# Editing a minibinder against FolD 2

The surface covered by the binder on bifunctional protein FolD 2 from Hydrogenovibrio crunogenus spanned helices, strands and loops, with hydrophobic patches lying among charged side chains. An 89-residue minibinder met it with four helices and their adjoining loops. All structures and outcomes here were computed rather than measured, and real binding may differ.

Target sequence: MSAQVINGKVVAKTVIDRVKQRVQLRKSQGLRAPGLAVILIGDDPASSVYVNNKKKACEEAGLVSKSWNWPSKATQYELLELIKQLNEDTSIDGILVQLPLPDHIDAETIIEAIHPDKDVDGFHPYNIGRLTVRMPTLRPCTPYGCMNLLNHYDLSVKGKHAVIVGASNIVGRPMSLELLLAGATTTVCHRFTADLQTHVSMADILVTAVGKPNFIPADWIKPGAIVVDVGINRLPDGSLTGDVDPRAREVAAYVTPVPGGVGPMTIATLLENTLKACEIHQLGAVS

Starting binder sequence: MERRFEGYSNRELAQALFAVKERLHELEDRLDDPEAAELRKAAFEEAAQIVFEYVERGDIESAQLAAWSMLPFFDGKAGQEFYRAYVRQ

Here is the predicted structure of the unmutated complex.
């Protein structure tokens, strides 16, 4: 019996539609729309396209986006002053600085200057720290996107063994924290892990983010497991595969496809975080 | 940004991206090595150029897939910058 497919495109649309509905409800109640500030420094043509795409996604969901497109000569001091103003601007709930930045501006300094409650990406160390201590606010987009996939299919992780293969700061580490928060027993594996097969074979929930084609053999997969394959591997022949052997569908109960699994959740979760930030900021203003 | 990969076929772009990821895997064991940090930065710059080429061709789906394929590598300064530039698009 084949595994059920966790359709990330469908879930992403559902999340975005929910954001749109909640924004429309706020508007009908006389409340402001969530605001996203997007800052572009310089003339990178790809960056302009990405800023416009973010603006379009915001508009379709009913969010307000504001853009600053400054010349390359803009100084780090000027950018930090803008970020300070945006941090204090009650109409702005999220701040995104489009990279790359000119060489004279240190990106790490700029990103660190963004207030954690406007870090709609969810990866500011403060927000990860809050997740760690069971006080989450803005969630790390890709790992929380995986949790949205599981929740959409009513796949409880509570009391189950979750194995995460890959320990990156963007996926593996925060993924383990999201699963731990939800009540899973977590094991995080990486390049130093001895006997990876033993850990994988015990997984009720397997999350892979290694970036190696078909790295996890299907015969390692526990029968009835839930497989969340974050890897997208374009092979030299142009075809796509994940980190997990696609024959895992013959053993697992649920699998994310490649493409169409985890990847589509990124923008959906960003919009969701921006709305969440807006709701939090409104409660703070009342109190 | 110049179109470094303008003359590449889609197959050649796929081969170039695969090679970038192979180089990043080869550097995994050299995390505290300044030479490896420079090589990782160069690899991410090449990945960004491949994404840019797909964008210039109007192939936004391939650009997104290429960018998303880099998700496992986003540790460190170069990886986080790539994520923020190309993955949330």
């Amino acid at each position: 019996m084949s595994a059920q497919v966790i359709n990330g495109k469908v879930v992403a649309k559902t999340v975005i539609d929910r954001v749109k509905q909640r924004v429309q409800l706020r508007k009908s109640q006389g409340l402001r729309a969530p605001g996203l500030a997007v800052i572009l420094i310089g003339d990178d043509p790809a960056s302009s396209v990405y800023v416009n795409n973010k603006k379009k996604a915001c508009e379709e969901a009913g969010l307000v986006s504001k853009s600053w497109n400054w010349p390359s000569k803009a100084t780090q001091y000027e950018l930090l002053e803008l970020i300070k103003q945006l941090n204090e601007d009650t109409s702005i709930d999220g701040i995104l600085v489009q990279l790359p930045l000119p060489d004279h501006i240190d990106a790490e300094t700029i990103i660190e200057a963004i207030h954690p409650d406007k870090d709609v990406d969810g990866f500011h160390p403060y927000n990860i720290g809050r997740l760690t201590v069971r006080m989450p606010t803005l969630r790390p987009c890709t790992p929380y996107g995986c949790m949205n996939l599981l929740n959409h299919y009513d796949l409880s992780v509570k009391g189950k063994h979750a194995v995460i293969v890959g320990a990156s700061n963007i996926v593996g580490r925060p993924m383990s924290l999201e699963l731990l928060l939800a009540g899973a027993t977590t094991t995080v594996c990486h390049r130093f892990t001895a006997d990876l097969q033993t850990h994988v074979s015990m997984a009720d929930i397997l999350v892979t983010a290694v970036g190696k084609p078909n790295f996890i053999p299907a015969d390692w997969i526990k029968p009835g497991a839930i497989v969340v394959d974050v890897g997208i591997n374009r092979l030299p022949d142009g075809s796509l595969t994940g980190d997990v052997d696609p024959r895992a569908r013959e053993v697992a109960a649920y699998v994310t496809p490649v493409p169409g699994g985890v990847g589509p959740m990124t923008i959906a979760t960003l919009l969701e975080n921006t709305l969440k930030a807006c709701e939090i900021h409104q409660l703070g203003a009342v109190s | 940004m110049e179109r470094r990969f303008e003359g590449y076929s889609n197959r050649e772009l796929a081969q170039a991206l695969f090679a970038v990821k192979e180089r990043l895997h080869e550097l995994e064991d050299r995390l505290d090595d300044p030479e490896a940090a420079e090589l990782r930065k160069a690899a991410f710059e090449e990945a960004a150029q491949i994404v840019f080429e797909y964008v210039e061709r109007g192939d936004i789906e391939s650009a997104q897939l290429a960018a998303w394929s880099m998700l496992p590598f986003f540790d460190g300064k170069a990886g986080q910058e790539f994520y923020r530039a190309y993955v949330r698009q």

Each design was made by editing the best binder so far, called the parent sequence.

## Arg84Glu

Binder Arg84, in helix 4, lay against target Leu99 and Ile111 and formed a salt bridge with target Asp121. Compared with the parent sequence, the Arg84Glu design was predicted to bind far more weakly, and it was dropped. It could not be placed reliably on the target. A negative charge probably suited neither the nearby aspartate nor its hydrophobic neighbors.

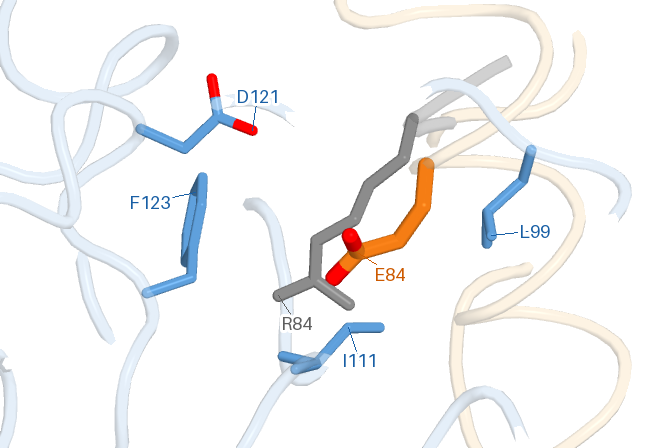
Arg84Glu, with the old side chain in gray, the new one in orange, and target Leu99, Ile111, Asp121 and Phe123 in blue. These views use one predicted model apiece and draw its polar contacts as dashes; the description keeps to bonds found in a majority of the models.

## Ala14Asp, Ser69Met and Ala85Lys

Binder Ala14 in helix 1 touched target Arg234, and Ser69 in helix 3 touched target Ile232. Binder Ala85 in helix 4 met target Leu99, its backbone hydrogen-bonding to Gln98. Once all three edits were in the sequence, predicted affinity was lower, and none was kept.

Asp14 and Lys85 formed salt bridges with target Arg234 and Asp44, respectively, and Met69 also reached Arg234. However, position 85 lost its original contacts, and binder Lys77 lost its bridge to target Asp106. These losses may have outweighed the new charge pairs.

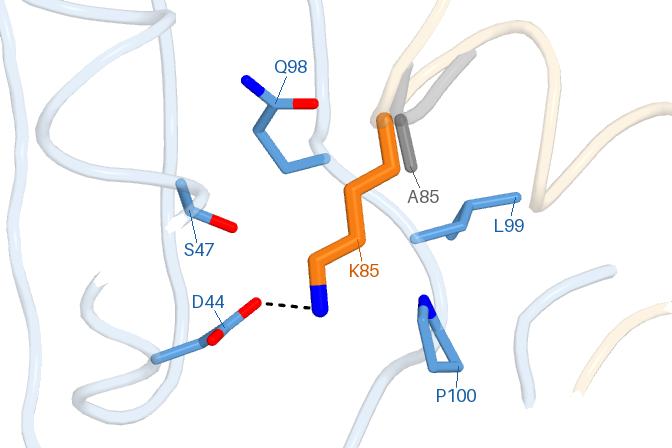
Ala85Lys beside target Asp44, Gln98, Leu99 and Pro100.

## Leu65Ser

Binder Leu65, in helix 3, rested on target Leu240. Introducing Leu65Ser was expected to lower binding, so leucine stayed. Serine still touched Leu240, but its short, polar side chain probably buried less surface without adding a useful bond. Farther away, binder Tyr83 lost contact with target Asp121.

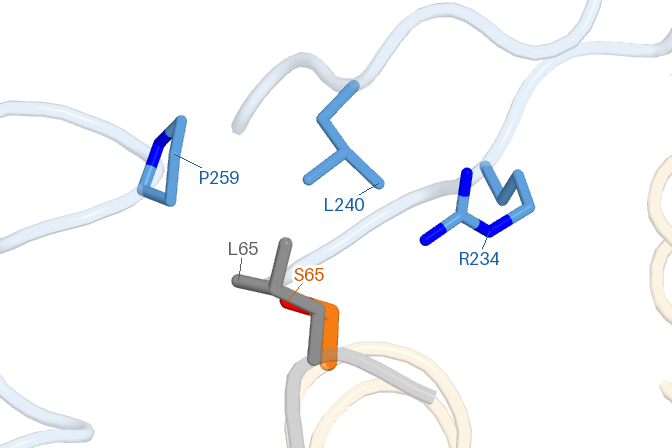
Leu65Ser with target Arg234, Leu240 and Pro259.

## Val51Ile and Tyr86Phe

Binder Val51 in helix 2 only grazed target Tyr50, whereas binder Tyr86 in helix 4 lay against it. With both edits installed, the design was modelled as a roughly equivalent binder, and the parent sequence stood. Ile51 remained marginal and Phe86 preserved the contact, suggesting that the ring at position 86 mattered more than its hydroxyl.

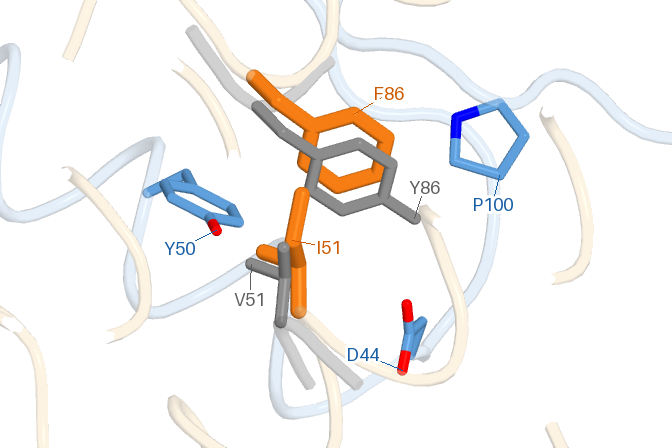
Tyr86Phe and Val51Ile near target Asp44, Tyr50 and Pro100.

## Leu65Glu and Arg84Tyr

Binder Leu65 touched target Leu240, while binder Arg84 met target Leu99, Ile111 and Asp121. Against the parent sequence, the design with Leu65Glu and Arg84Tyr was predicted to bind more tightly, and both edits were carried forward.

Glu65 kept the Leu240 contact and, unlike serine, formed a salt bridge with target Arg234. Tyr84 gave up the Asp121 bridge but still covered Leu99 and Ile111, a plausible setting for an uncharged ring. That bridge was therefore dispensable here, although neither edit alone could be credited with the gain.

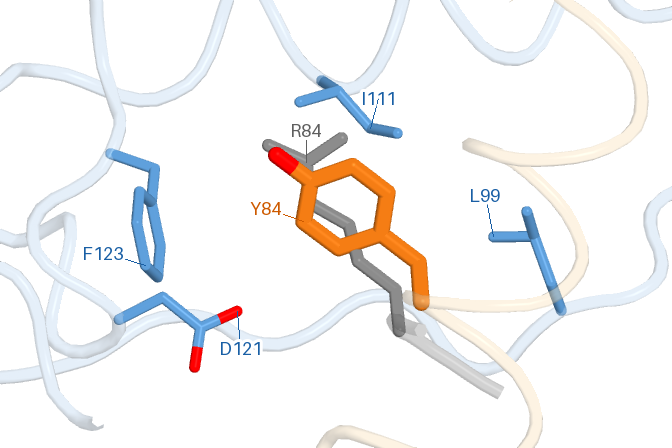
Arg84Tyr with target Leu99, Ile111, Asp121 and Phe123.

## Ala14Asp, Glu65Phe and Arg88Glu

Binder Ala14 and Glu65 both contacted target Arg234. Arg88, in the binder's tail, touched target Leu96, hydrogen-bonded to Lys54 and Val97, and paired with Asp121. Once the three edits were present, computed affinity was far lower, and they were discarded.

Asp14 took over the bridge to Arg234, while Phe65 met target Ile232, Leu240 and Pro259. Glu88 lost the arginine's contacts and set a negative charge beside Asp121, a likely contributor to the decline.

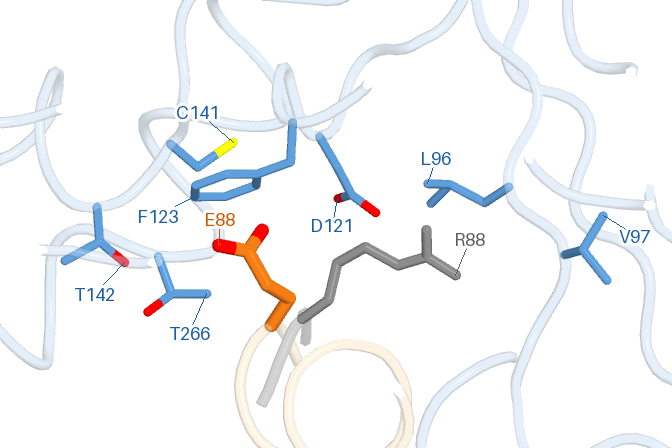
Arg88Glu near target Leu96, Val97 and Asp121.

## Arg11His and Tyr86Val

Binder Arg11 in helix 1 leaned on target Asp237, and binder Tyr86 on target Tyr50. Introducing Arg11His and Tyr86Val sharply lowered predicted binding, and neither was retained. No dependable bound arrangement emerged. Since phenylalanine had been tolerated at position 86, losing the ring was a possible cause, but histidine could also have contributed.

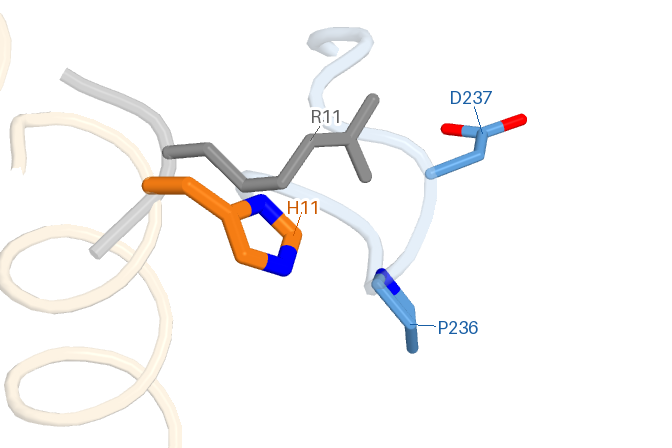
Arg11His beside target Pro236 and Asp237.

## Val55Tyr, Trp68Glu and Tyr83Phe

Binder Val55 in helix 2 touched target Val49 and Tyr50, and Tyr83 in helix 4 touched target Phe123 and Ile170. Binder Trp68 in helix 3 sat among target Thr142, Val171, Val230 and Ile232. With all three replaced, the design was predicted to be an inferior binder and was set aside.

Tyr55 hydrogen-bonded to Tyr50 and Phe83 kept its neighbors, but Glu68 hardly reached the target. Exchanging a large ring for a charge on this mostly nonpolar patch was the likeliest cost.

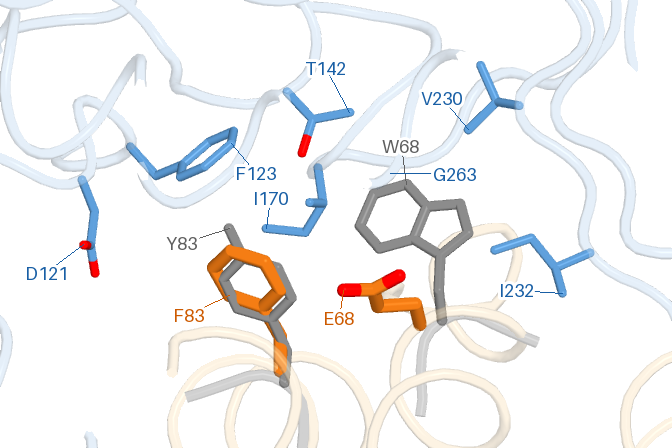
Trp68Glu and Tyr83Phe with target Phe123, Thr142, Ile170, Val230 and Ile232.

## Ala63Phe and Asp75Leu

Binder Ala63 in helix 3 skimmed target Tyr50. Asp75, in a binder loop, touched target Ser168 and hydrogen-bonded to the backbone of Asn169. Relative to the parent sequence, the edited design was expected to bind far more weakly and was rejected. Its position on the target was uncertain. Leucine could not supply aspartate's side-chain hydrogen bond, and phenylalanine may have crowded a space suited to alanine.

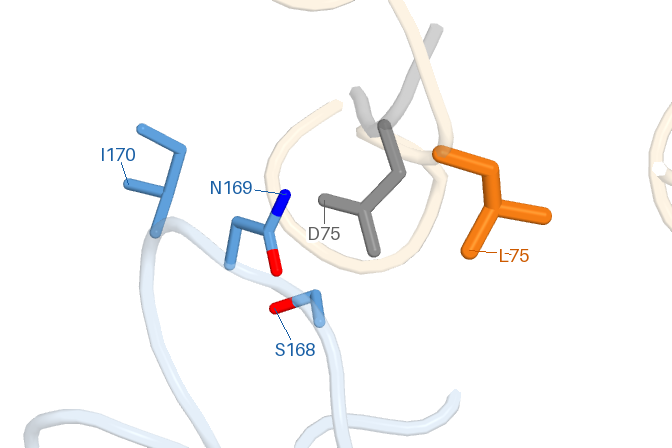
Asp75Leu alongside target Ser168, Asn169 and Ile170.

## Gln89Phe

Gln89, at the binder's C-terminus, rested against target Tyr50. Once Gln89Phe was in the sequence, predicted affinity was higher, and this design became the parent sequence. Phe89 reached target Asn53, Lys54, Ile267 and Leu270. Its ring probably helped by covering the hydrophobic isoleucine and leucine, which glutamine had not engaged.

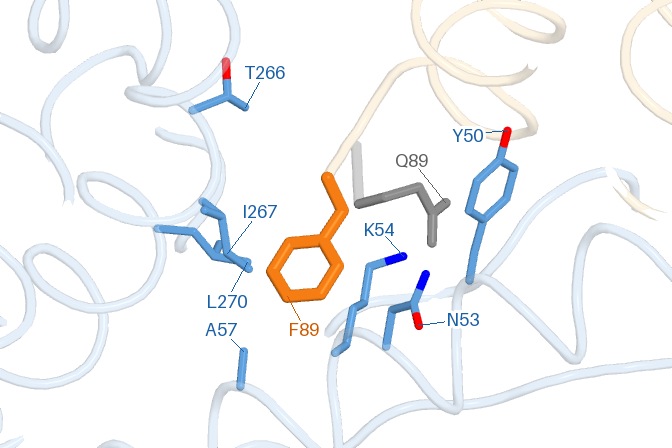
Gln89Phe among target Tyr50, Asn53, Lys54, Ile267 and Leu270.

## Glu56Arg

Binder Glu56, in helix 2, made only glancing contact with target Pro45. Introducing Glu56Arg left predicted binding about the same, and the edit was not adopted. Arg56 did form a salt bridge with target Asp44. At the interface rim, competition from water may have made that pair worth little.

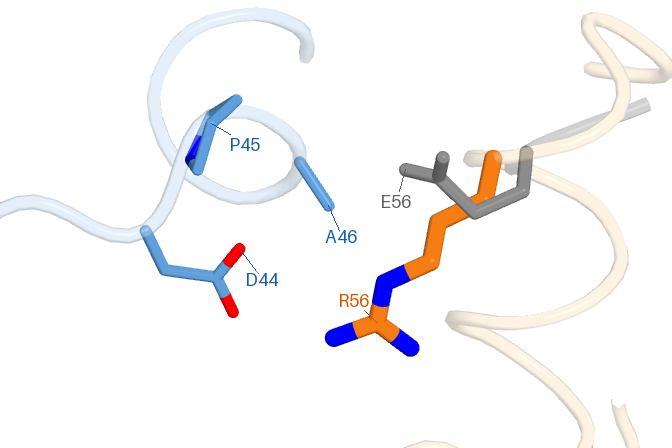
Glu56Arg near target Asp44, Pro45 and Ala46.

## Ala85Asp

Binder Ala85 still touched target Leu99 and bonded through its backbone to target Gln98. With Ala85Asp installed, the design was modelled as a far poorer binder, so alanine remained. Asp85 contacted target Leu99 and Pro100 but lost the hydrogen bond, as lysine had. Larger, charged side chains apparently disturbed the close approach of the backbone.

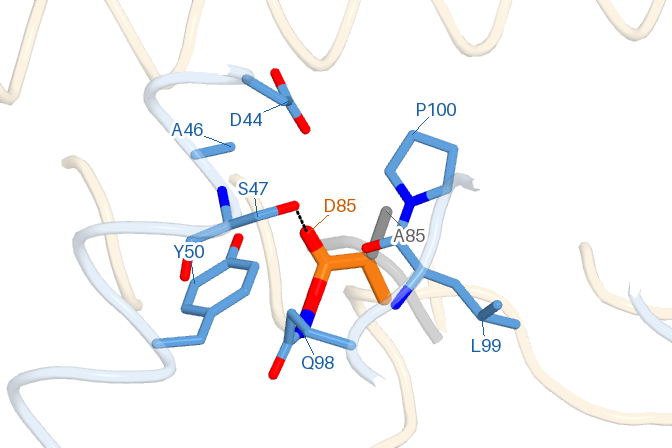
Ala85Asp with target Asp44, Gln98, Leu99 and Pro100.

## Arg11Gln, Trp68Phe and Phe89Gln

Binder Arg11 touched target Asp237, Trp68 hydrogen-bonded to the backbone of target Val230, and Phe89 covered target Ile267 and Leu270. Compared with the parent sequence, the design with all three edits was predicted to bind much more weakly and was dropped.

Gln11 scarcely touched the target. Phe68 lacked the hydrogen bond but met target Val230, Ile232, Val262 and Gly263. Gln89 returned to target Tyr50, reversing an earlier gain and probably explaining part of the loss.

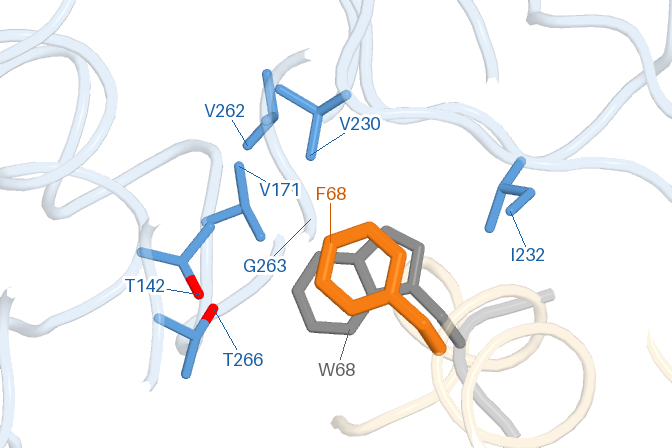
Trp68Phe near target Val230, Ile232, Val262 and Gly263.

## Val55Ile, Phe73Leu and Phe89Gln

Binder Val55 touched target Val49, binder loop residue Phe73 had no consistent partner, and Phe89 lay on the patch around target Ile267. Once these edits were made, computed affinity was far lower, and the parent sequence stood. Ile55 spread across target Ala46, Val49 and Tyr50, Leu73 brushed target Val210, and Gln89 again retreated to Tyr50. The edit shared with the preceding design, Phe89Gln, was the main suspect.

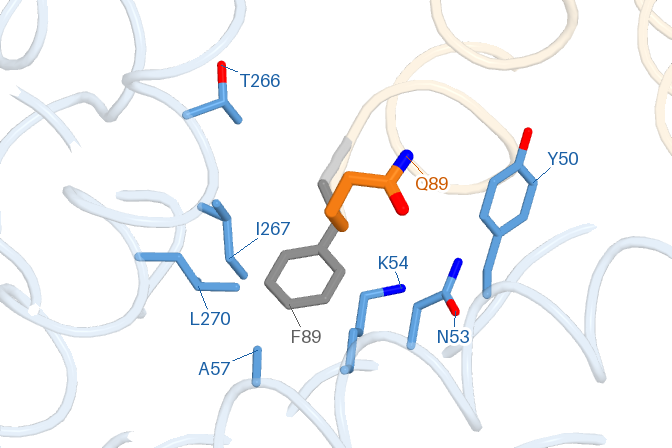
Phe89Gln with target Tyr50, Asn53, Lys54, Ile267 and Leu270.

## Arg11Ile, Trp68Phe and Met70Leu

Binder Arg11 met target Asp237, Trp68 covered the patch around target Val230, and Met70 in binder helix 3 made no lasting target contact. Introducing the three edits raised predicted binding, and all were carried forward.

Ile11 kept the Asp237 contact, Phe68 lay against target Thr142, Val230 and Ile232, and Leu70 remained without a partner. These contacts did not clearly explain the gain, but tryptophan's hydrogen bond was evidently not required.

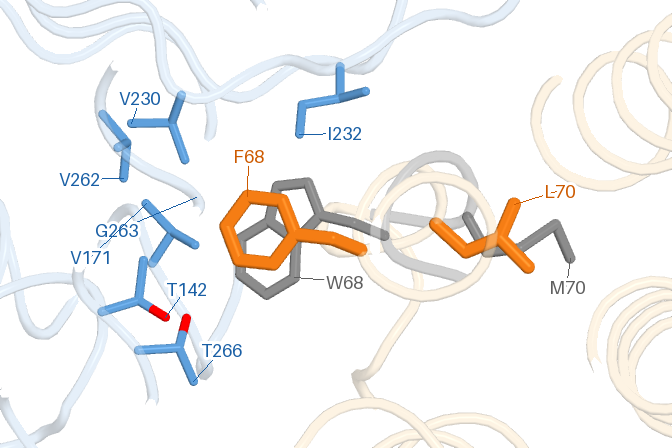
Trp68Phe and Met70Leu with target Thr142, Val171, Val230 and Ile232.

## Val55Ile, Phe73Leu and Phe74Ser

Binder Val55 touched target Val49. In the binder loop, Phe73 lacked a stable partner and Phe74 rested on target Ile170. With all three edits installed, the design was predicted to be a superior binder and became the parent sequence.

Ile55 added contacts with target Ala46 and Tyr50, while Leu73 and Ser74 only grazed target Val210 and Ile170, respectively. Broader hydrophobic contact or a less bulky loop may have helped. The return of Val55Ile and Phe73Leu in an improved design further implicated Phe89Gln in their earlier result.

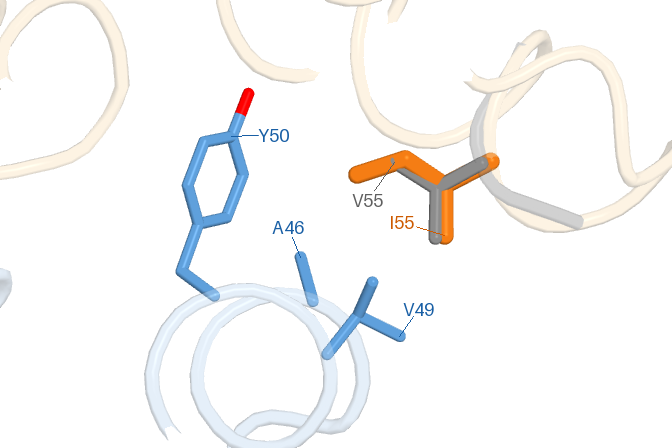
Val55Ile against target Ala46, Val49 and Tyr50.

## What the predictions favored

This last design was the best overall, with predicted binding far better than at the start. It carried Arg11Ile, Val55Ile, Leu65Glu, Trp68Phe, Met70Leu, Phe73Leu, Phe74Ser, Arg84Tyr and Gln89Phe. In its confidently modelled complex, some contacts shifted, with binder Phe89 touching target Tyr50 and Ile267.

Final binder sequence: MERRFEGYSNIELAQALFAVKERLHELEDRLDDPEAAELRKAAFEEAAQIVFEYIERGDIESAQEAAFSLLPLSDGKAGQEFYYAYVRF

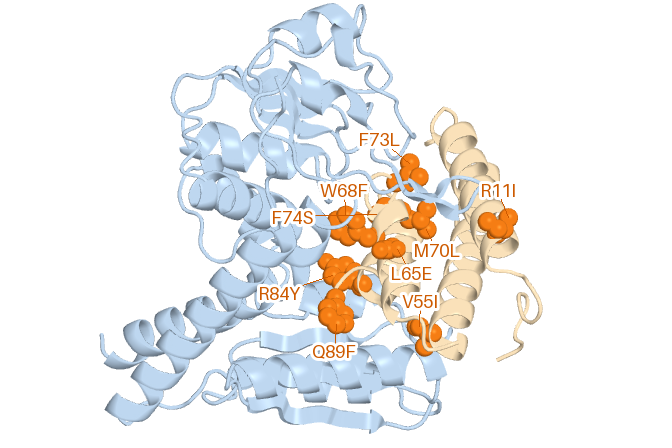
The final complex, with the target in pale blue, the binder in pale orange, and side chains that differ from the start as orange spheres.

The predictions favored aromatic binder residues on the target's hydrophobic patches. The clearest case was Phe89 near target Ile267. Combined edits also supported rings at binder position 68 against target Val230 and Ile232, at 84 against target Leu99 and Ile111, and at 86 against target Tyr50, along with isoleucine at 55.

Around these, the favored binder kept a small Ala85 beside target Gln98, Glu65 paired with target Arg234, Asp75 bonded to target Asn169, and Arg88 near target Asp121. The predictions argued against acids at binder positions 84 and 85, serine at 65 and glutamine at 89, and less directly against acids at 68 and 88. An added salt bridge alone did not ensure a predicted gain, whereas covering nonpolar surface while preserving the backbone bonds to target Gln98 and Asn169 appeared the more dependable approach.